# Nanobody design against a bacterial YafQ family addiction module toxin

Target, the YafQ family toxin component: MAKYTILYHRKFVKDYEKLSNNDRLLVDEVIEKLANGEILDQKYKDHKLKGNLKDFRECHVKPDLLLMYEIQENILHLNLMRVGSHSDLFKK

Starting nanobody, numbered sequentially along the chain: QVQLVESGGGLVQPGGSLRLSCAASGIRIGFATMGWYRQAPGKQRELVARSSSGSFTDYADSVKGRFTISRDNDKSTVYLQMNSLKPEDTAVYYCNIEFIDPDTDEPEDSWGQGTQVTVSS

Co-folded model of the target and the binder:
Amino acid sequence: MAKYTILYHRKFVKDYEKLSNNDRLLVDEVIEKLANGEILDQKYKDHKLKGNLKDFRECHVKPDLLLMYEIQENILHLNLMRVGSHSDLFKK
Amino acid sequence: QVQLVESGGGLVQPGGSLRLSCAASGIRIGFATMGWYRQAPGKQRELVARSSSGSFTDYADSVKGRFTISRDNDKSTVYLQMNSLKPEDTAVYYCNIEFIDPDTDEPEDSWGQGTQVTVSS
């Protein structure tokens, strides 16, 4: 039984639908780890964001494929917020 | 407004099968987490099966190998195929949906009214 319920922000859905099939598989592997409550390996460079995004975390699925997410521990939710390149997430 | 309507419950003998359906209106279910819960008299409501987008499915240990959750996104319907039913599966079965409301960006959930499943000889 996964630890967290997965919720999908509408922007994540649009981002995800633009990805290649191979990139979707890589993202899905990271989502599964997070939903199970696994601590991500250092290679994923998982960290909190700053400023107006301080409630969110970002990890590197691969060098220029980022997953932005939030864990609400009190209600056991994994909220998937955005996915894409640095340019896609921070220039829009 | 999101509404969920369950169907397919009934009386069945041990070892039998039932197929539950949950039709959702007011939402596309493609990127929502949907699940089946059950509540027996005097017990707390418990998660039975959960389906998220793609191939993410979860089952309670007590139903693994016997129950299968599936969905038809075109019909906005989720199913629970229940095989090898036992008396301890007797409960009201509820459909649930959890999603992020696109207008408020807040998590929301909705429940059906439930459908009774009774497994008795």

All structures and effects described here are computed by a prediction model, and real binding may differ.

## Candidate 1

The nanobody receives serine in place of Thr33, tyrosine in place of Ser52, asparagine in place of Ile100 and threonine in place of Pro107. It is predicted to bind far worse than the parent sequence, meaning the best design so far, which changes only when a candidate improves on it.

In the parent, CDR1's Thr33 touches target Thr5 and hydrogen-bonds to the Ile6 backbone, while CDR3's Ile100 and Pro107 cover target Leu7. More polar side chains may suit that leucine poorly, but the candidate has no reliable pose to check.

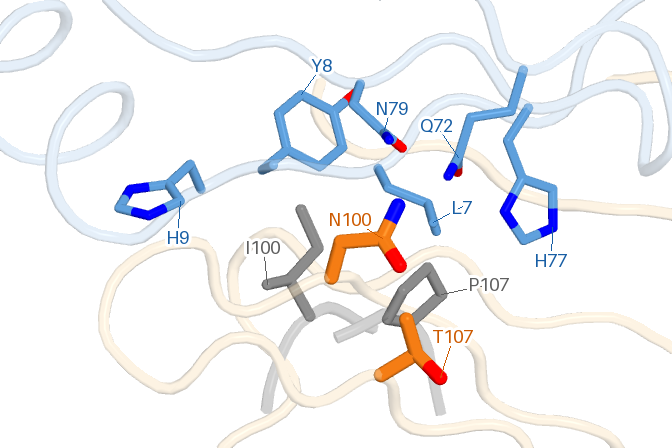
Asparagine at 100 and threonine at 107, overlaid on the parent's pose near target Leu7 and His9, with old side chains gray, new ones orange and target residues blue. Here and below, any dashes link polar atoms that lie close in one sampled model; some don't hold up in repeat predictions, and the text doesn't count them.

## Candidate 2

Isoleucine in place of Phe56, asparagine in place of Glu98, glycine in place of Phe99 and valine in place of Pro107 are together predicted to be severely damaging.

The parent's Phe56, in CDR2, lies against target Ile6, Asp28, Ile31 and Glu32, and its Glu98 hydrogen-bonds to target His77. Shrinking both may cost those contacts, and glycine could loosen CDR3. The model finds no dependable binding position.

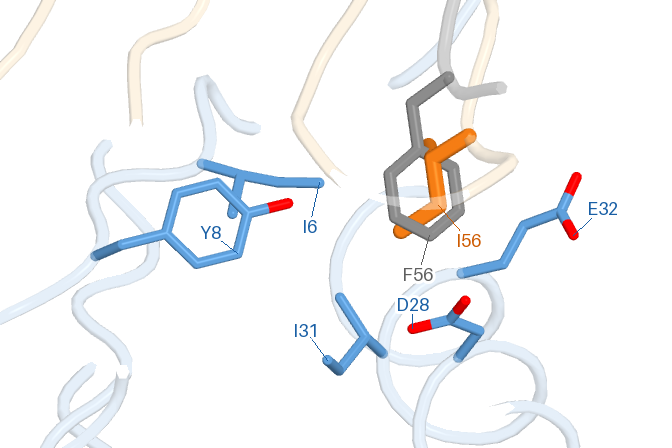
Isoleucine at 56, with target Ile6, Asp28, Ile31 and Glu32.

## Candidate 3

With threonine in place of Ser52 in CDR2, predicted affinity decreases sharply.

The serine only grazes target Ile6 and Tyr8, yet one added methyl group leaves the complex without a trustworthy pose. Such light contacts do not explain so large an effect.

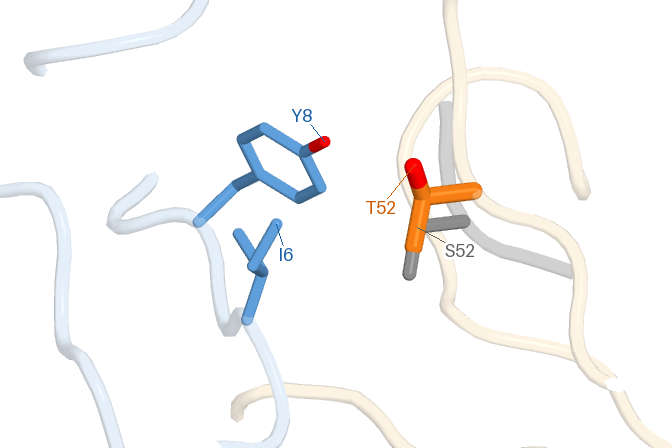
Threonine at 52, with target Ile6 and Tyr8.

## Candidate 4

This candidate has leucine in place of Phe31, valine in place of Thr33, leucine in place of Phe56 and leucine in place of Ile100. It is expected to be a much weaker binder.

The parent's Phe31, in CDR1, rests against target Tyr8, Val13 and Tyr16. Leucine offers that patch less flat surface, and valine lacks the hydroxyl of Thr33. Either could matter, but the pose is unresolved and no edit is isolated.

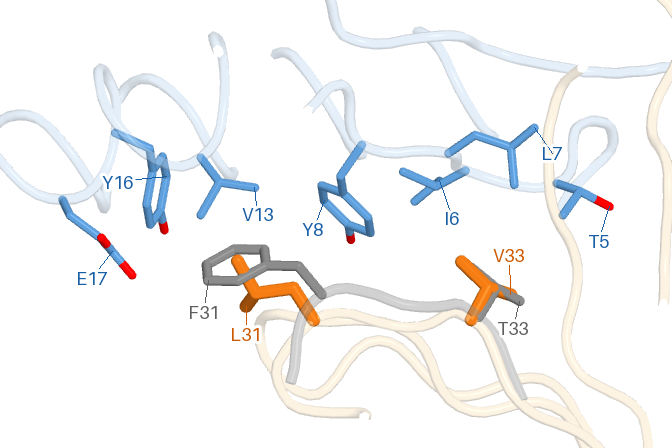
Leucine at 31 and valine at 33, overlaid on the parent's pose near target Thr5, Tyr8, Val13 and Tyr16.

## Candidate 5

The edits are isoleucine in place of Phe31, arginine in place of Ser52, glycine in place of Ser53 and proline in place of Asp105. They are predicted to weaken binding greatly.

The parent's Ser53 touches target Tyr8 and hydrogen-bonds to it through the backbone, while Asp105 in CDR3 forms a salt bridge with target Arg10. Losing that charge and the ring at 31 may contribute, though the candidate cannot be placed with confidence.

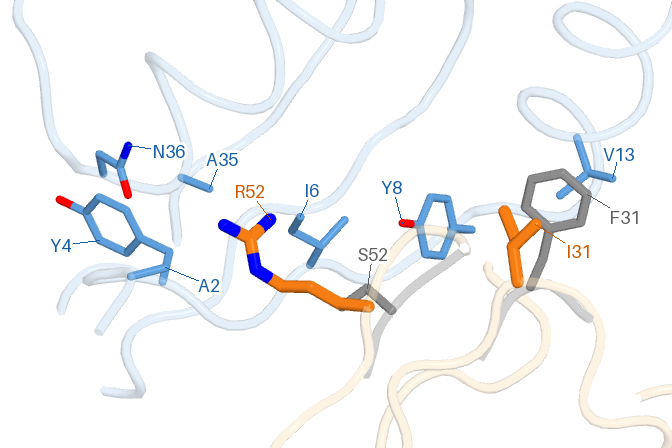
Isoleucine at 31 and arginine at 52, overlaid on the parent's pose near target Ile6, Tyr8 and Val13.

## Candidate 6

With valine in place of Phe31, leucine in place of Phe56, threonine in place of Pro102 and alanine in place of Asp105, the nanobody is predicted to bind far worse.

The parent holds target Arg10 through the Pro102 backbone and the Asp105 carboxylate. Alanine cannot pair with a charge, threonine may make the loop more flexible, and both contacting phenylalanines are gone. No credible pose emerges to separate these possibilities.

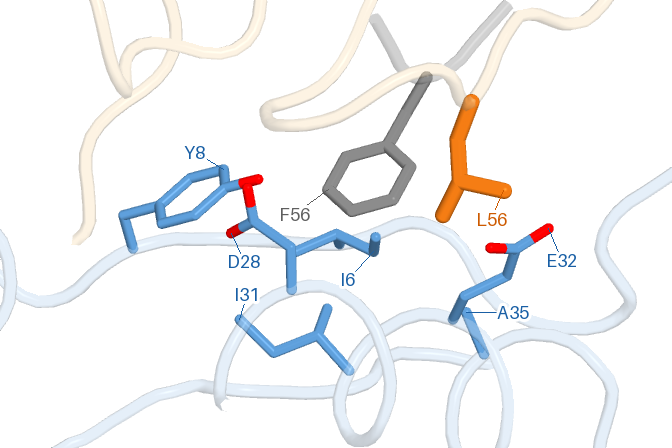
Leucine at 56, with target Ile6, Asp28, Ile31 and Glu32.

## Candidate 7

Arginine in place of Ser55 in CDR2 is predicted to be advantageous.

The serine makes no lasting contact, whereas arginine reaches target Asp28, lies against it and forms a salt bridge. A long, positive side chain suits this acidic helix, and the gain apparently outweighs the lost hydrogen bond between the nanobody's Ser53 backbone and target Tyr8. This candidate becomes the parent sequence.

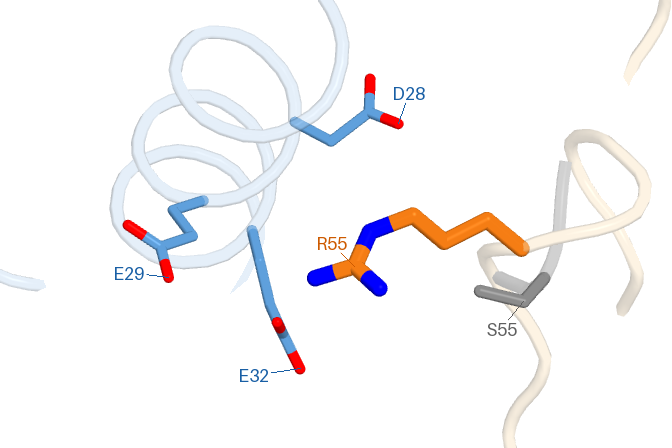
Arginine at 55, with target Asp28, Glu29 and Glu32.

## Candidate 8

Leucine in place of Ser52 is predicted to be highly damaging.

In this parent the serine sits against target Ile6. Leucine would seem a natural partner for it, yet no reliable complex results. A larger side chain may not fit among the present neighbours, and the serine stays.

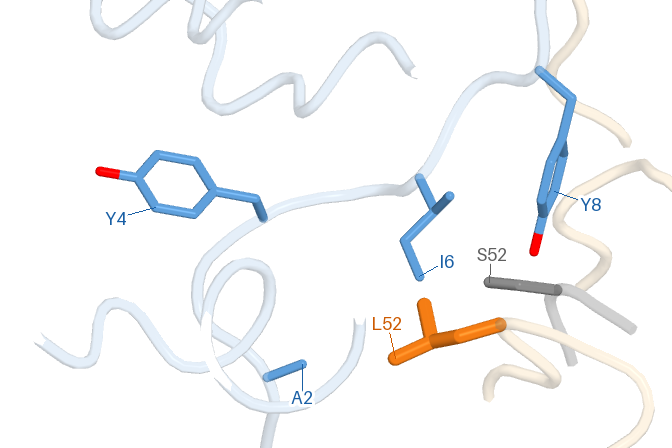
Leucine at 52, with target Ala2, Tyr4, Ile6 and Tyr8.

## Candidate 9

Here the nanobody carries threonine in place of Ser53, phenylalanine in place of Gly54, leucine in place of Glu98 and tyrosine in place of Phe99. Predicted affinity decreases steeply.

Of these parent residues, only Glu98 makes firm contact, with target Thr5. A bulky ring replacing glycine might distort CDR2, but the pose is uncertain and the old contacts offer little explanation.

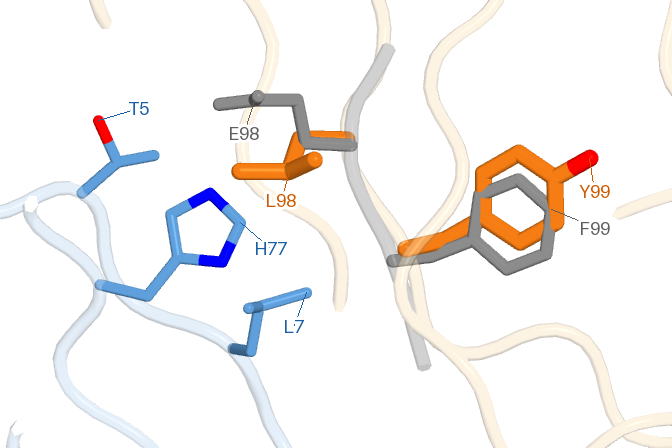
Leucine at 98 and tyrosine at 99, with target Thr5, Leu7 and His77.

## Candidate 10

Isoleucine in place of Thr33, isoleucine in place of Ser52, tryptophan in place of Ile100 and methionine in place of Asp105 are expected to give a far weaker binder.

The parent's Ile100 fits against target Leu7, His9 and Asn79, where tryptophan may be too large. Methionine cannot reproduce Asp105's hydrogen bond to target His9 or its salt bridge with Arg10. The model gives no clear pose.

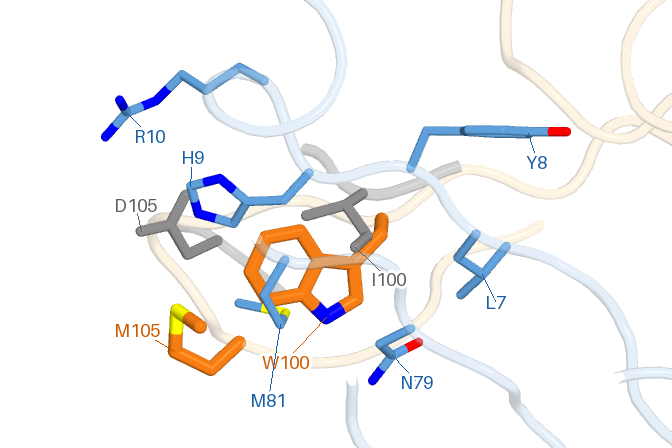
Tryptophan at 100 and methionine at 105, overlaid on the parent's pose near target Leu7, His9, Arg10 and Asn79.

## Candidate 11

The edits are arginine in place of Gly30, leucine in place of Ser52, leucine in place of Phe56 and valine in place of Glu98. Together they are predicted to strengthen binding.

Arg30 gives CDR1 a hydrogen bond to target Tyr16, where glycine had no stable contact. Leu52 touches target Ala2 as well as Ile6, Leu56 keeps only Glu32 of the phenylalanine's partners, and Val98 stays against Thr5. Elsewhere, the nanobody's Arg28 gains a salt bridge with target Glu17, Arg55 lets go of target Asp28, and Asp105 trades its salt bridge with target Arg10 for packing and a hydrogen bond to that residue's backbone.

Leu52 alone was predicted to be very damaging, so its effect appears to depend on its surroundings; perhaps the smaller residue at 56 makes room. All four edits enter the parent sequence.

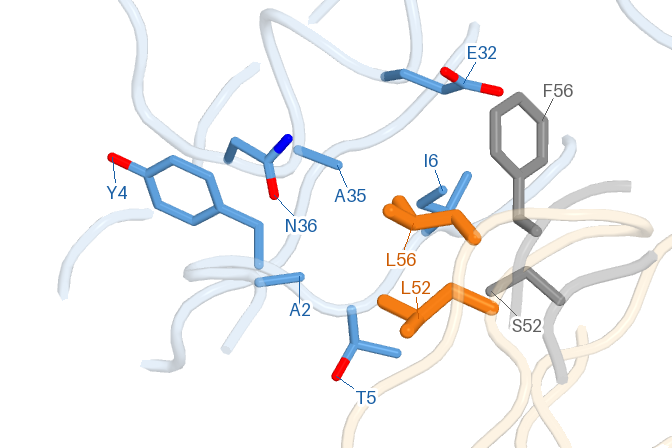
Leucines at 52 and 56, with target Ala2, Ile6 and Glu32.

## Candidate 12

With tyrosine in place of Phe31, phenylalanine in place of Leu52, threonine in place of Ser53 and glutamate in place of Gly54, predicted affinity increases.

Tyr31 keeps the ring against target Tyr8, Val13 and Tyr16, and its hydroxyl allows a hydrogen bond to Glu17. Phe52 lies along target Lys3, Tyr4 and Thr5 instead of Ala2 and Ile6. Where serine only brushed target Tyr8, Thr53 touches and hydrogen-bonds to Glu32. Glu54 finds no steady partner, and the nanobody's Arg50 loses its hydrogen bond to target Thr5. The new polar contacts and broader ring may share the credit, and all four edits are carried forward.

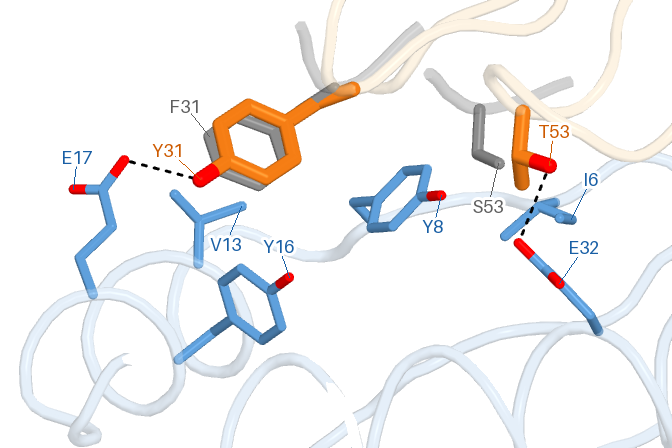
Tyrosine at 31 and threonine at 53, with target Tyr8, Val13, Tyr16, Glu17 and Glu32.

## Candidate 13

This candidate has glycine in place of Arg28, glycine in place of Tyr31, tyrosine in place of Asp103 and leucine in place of Asp105. It is predicted to bind much worse.

The glycines give up the salt bridge and hydrogen bond to target Glu17 and most of the aromatic packing. Leu105 loses the hold on target His9 and Arg10, and Tyr103 finds no lasting contact. The pose shifts: the nanobody's Arg30 moves from target Tyr16 to Glu17, close to the like charge of target Arg24, and Phe52 leaves target Lys3 and Tyr4. Stripping anchors from both CDR1 and CDR3 probably explains the loss.

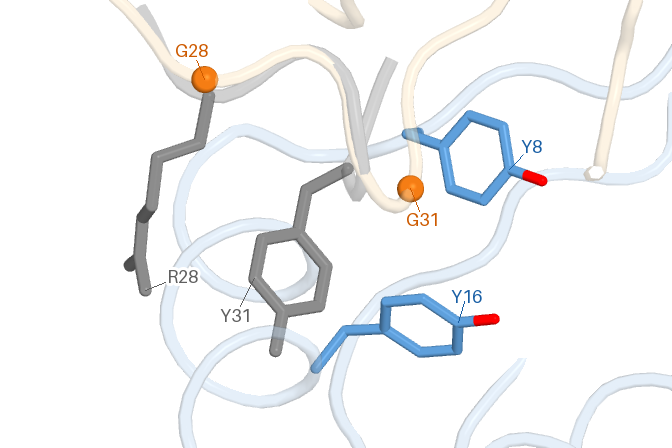
Glycines at 28 and 31, with the parent overlaid on the candidate's pose near target Tyr8 and Tyr16.

## Candidate 14

Asparagine in place of Arg55, leucine in place of Thr57, leucine in place of Val98 and isoleucine in place of Thr104 are predicted to weaken binding.

Arg55, which in this parent forms a salt bridge with target Glu32, gives way to a neutral hydrogen bond. Leu98 only skims target Thr5, where valine sat closely, and Ile104 grazes Arg10 as threonine did. Target Lys3 loses contact with both position 57 and the nanobody's Asp58. Several small losses may add up.

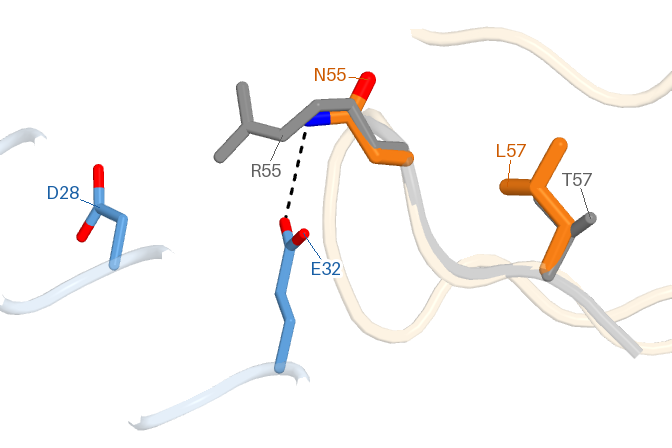
Asparagine at 55 and leucine at 57, with target Asp28 and Glu32.

## Candidate 15

The nanobody receives isoleucine in place of Thr33, asparagine in place of Phe52, aspartate in place of Ile100 and histidine in place of Pro102. It is expected to be a far weaker binder.

Asparagine lacks the broad surface that Phe52 lays on target Lys3 to Thr5, and aspartate brings a charge to where Ile100 covers target Leu7, Tyr8 and His9. Both are plausible causes, but no convincing pose is found.

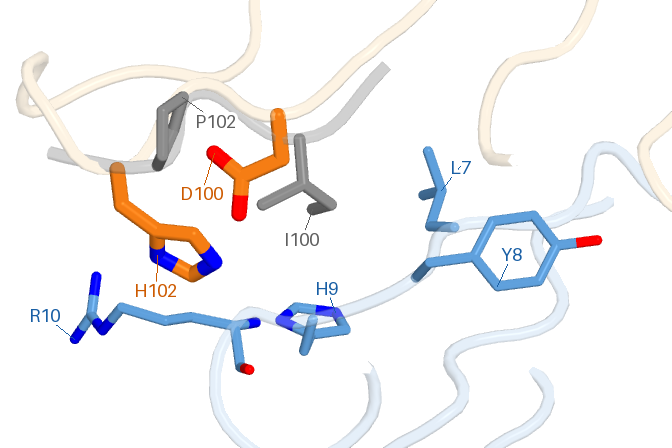
Aspartate at 100 and histidine at 102, overlaid on the parent's pose near target Leu7, Tyr8, His9 and Arg10.

## Candidate 16

Tyrosine in place of Ala32 in CDR1 is predicted to be severely damaging.

The alanine makes only glancing contact with target Tyr8, and the candidate has no dependable pose. A large ring may crowd the interface or displace the nanobody's neighbouring Tyr31.

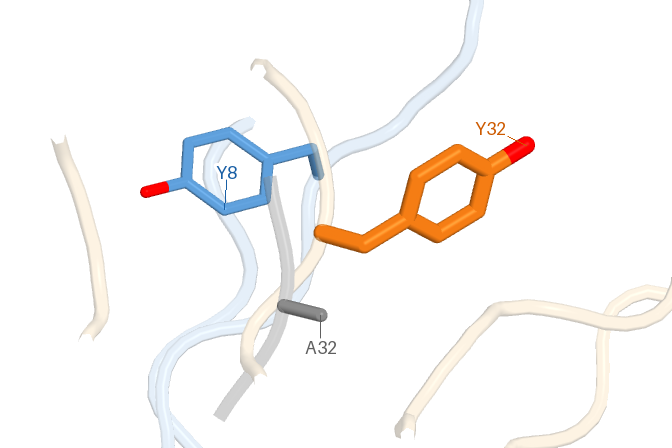
Tyrosine at 32, with target Tyr8.

## Candidate 17

Asparagine in place of Arg55, on its own, is predicted to be tolerated, with essentially no change in binding.

Asparagine still lies against target Glu32 and replaces the salt bridge with a hydrogen bond, so the charge seems dispensable in this parent. That suggests candidate 14's decline involves its other edits. The parent keeps Arg55.

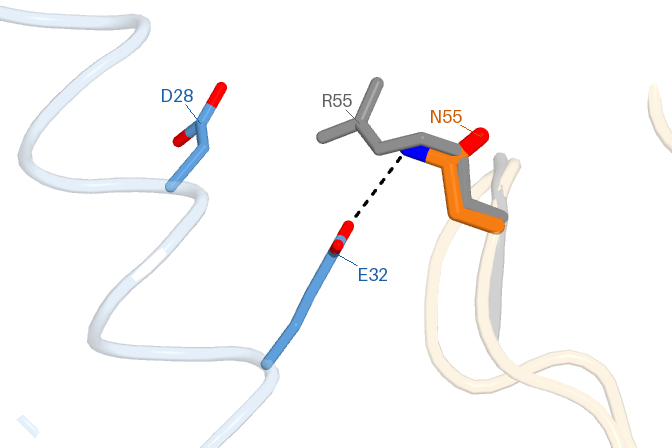
Asparagine at 55, with target Asp28 and Glu32.

## Candidate 18

With isoleucine in place of Leu56, predicted affinity decreases sharply.

In this parent, leucine rests on target Ala35 and Asn36. Isoleucine instead sits against Asp28, Ile31 and Glu32, much as the original phenylalanine did. The nanobody's Arg50 regains hydrogen bonds to target Ala2 and Thr5, and Tyr31 gains packing against Glu17, but Arg30 loses its bond to Tyr16 and Phe52 leaves Lys3 and Tyr4. The edit seems to draw the interface back toward its earlier arrangement.

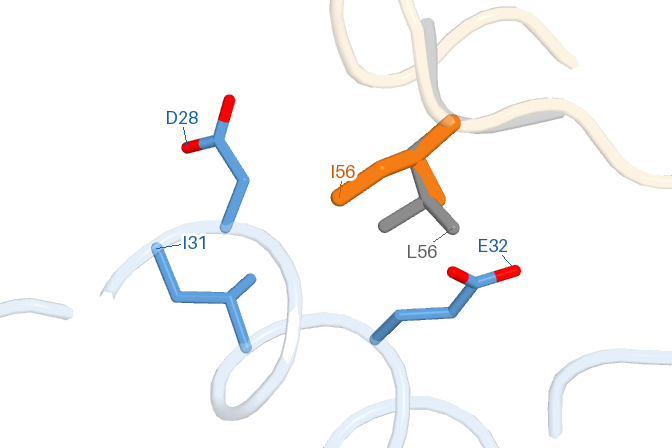
Isoleucine at 56, with the parent overlaid on the candidate's pose near target Asp28, Ile31 and Glu32.

## Candidate 19

Valine in place of Leu56 is predicted to be tolerated, leaving affinity about the same.

Valine touches target Glu32 rather than Ala35 and Asn36, and the nanobody's Thr53 loses its hydrogen bond to Glu32. Valine branches next to the backbone just as isoleucine does, so branching alone cannot explain candidate 18; its smaller size may spare the Arg30 and Phe52 contacts. The parent keeps Leu56.

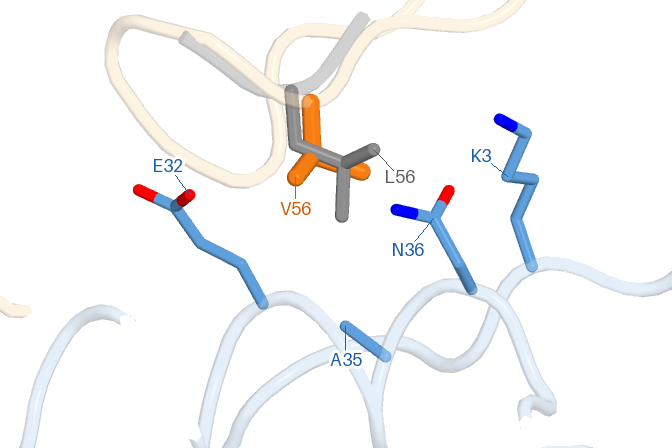
Valine at 56, with target Glu32, Ala35 and Asn36.

## Final design

The best design overall is candidate 12: QVQLVESGGGLVQPGGSLRLSCAASGIRIRYATMGWYRQAPGKQRELVARSFTERLTDYADSVKGRFTISRDNDKSTVYLQMNSLKPEDTAVYYCNIVFIDPDTDEPEDSWGQGTQVTVSS

It carries Arg30, Tyr31, Phe52, Thr53, Glu54, Arg55, Leu56 and Val98. It is predicted to bind far better than the starting nanobody, and its interface is modelled with confidence.

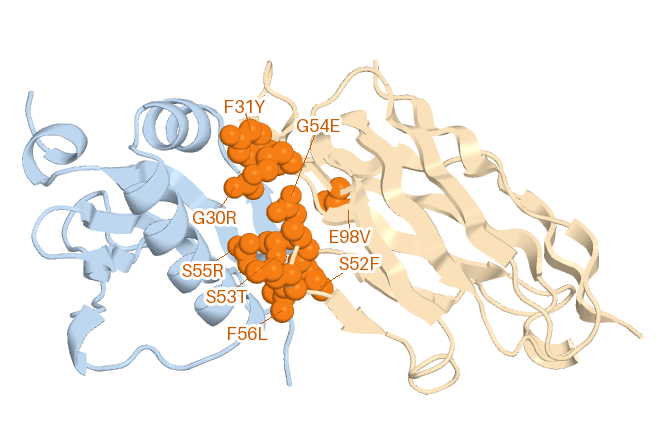
The whole final complex, with the target pale blue, the nanobody pale orange and side chains that differ from the start shown as orange spheres.

## What the target wants from a binder

In CDR1, the predictions favor an aromatic ring at 31 against target Tyr8, Val13 and Tyr16, with tyrosine also bonding to Glu17. Arginines suit the nearby acids: the nanobody's Arg28 pairs with target Glu17, and Arg30 with target Asp28 while also bonding to Tyr16.

Along the target's N-terminal segment and strand, they favor close packing: Phe52 on target Lys3 to Thr5, Asp58 on Lys3, Thr33 and Val98 on Thr5, and Ile100 and Pro107 on Leu7. The nanobody's Asp105 and Pro102 backbone supply hydrogen bonds around target His9 and Arg10. At target Glu32, hydrogen-bond donors fit, with threonine at 53 and either arginine or asparagine at 55. Position 56 accepts leucine or valine.

The predictions argue against tyrosine at 32 and isoleucine at 56, each tested alone. Every candidate that removes the ring at 31 or replaces Thr33, Ile100 or Asp105 also fares badly, though always with other edits present. Position 52 depends on context: larger residues are predicted to be damaging there when tried alone, and are favored only alongside other edits, including leucine at 56.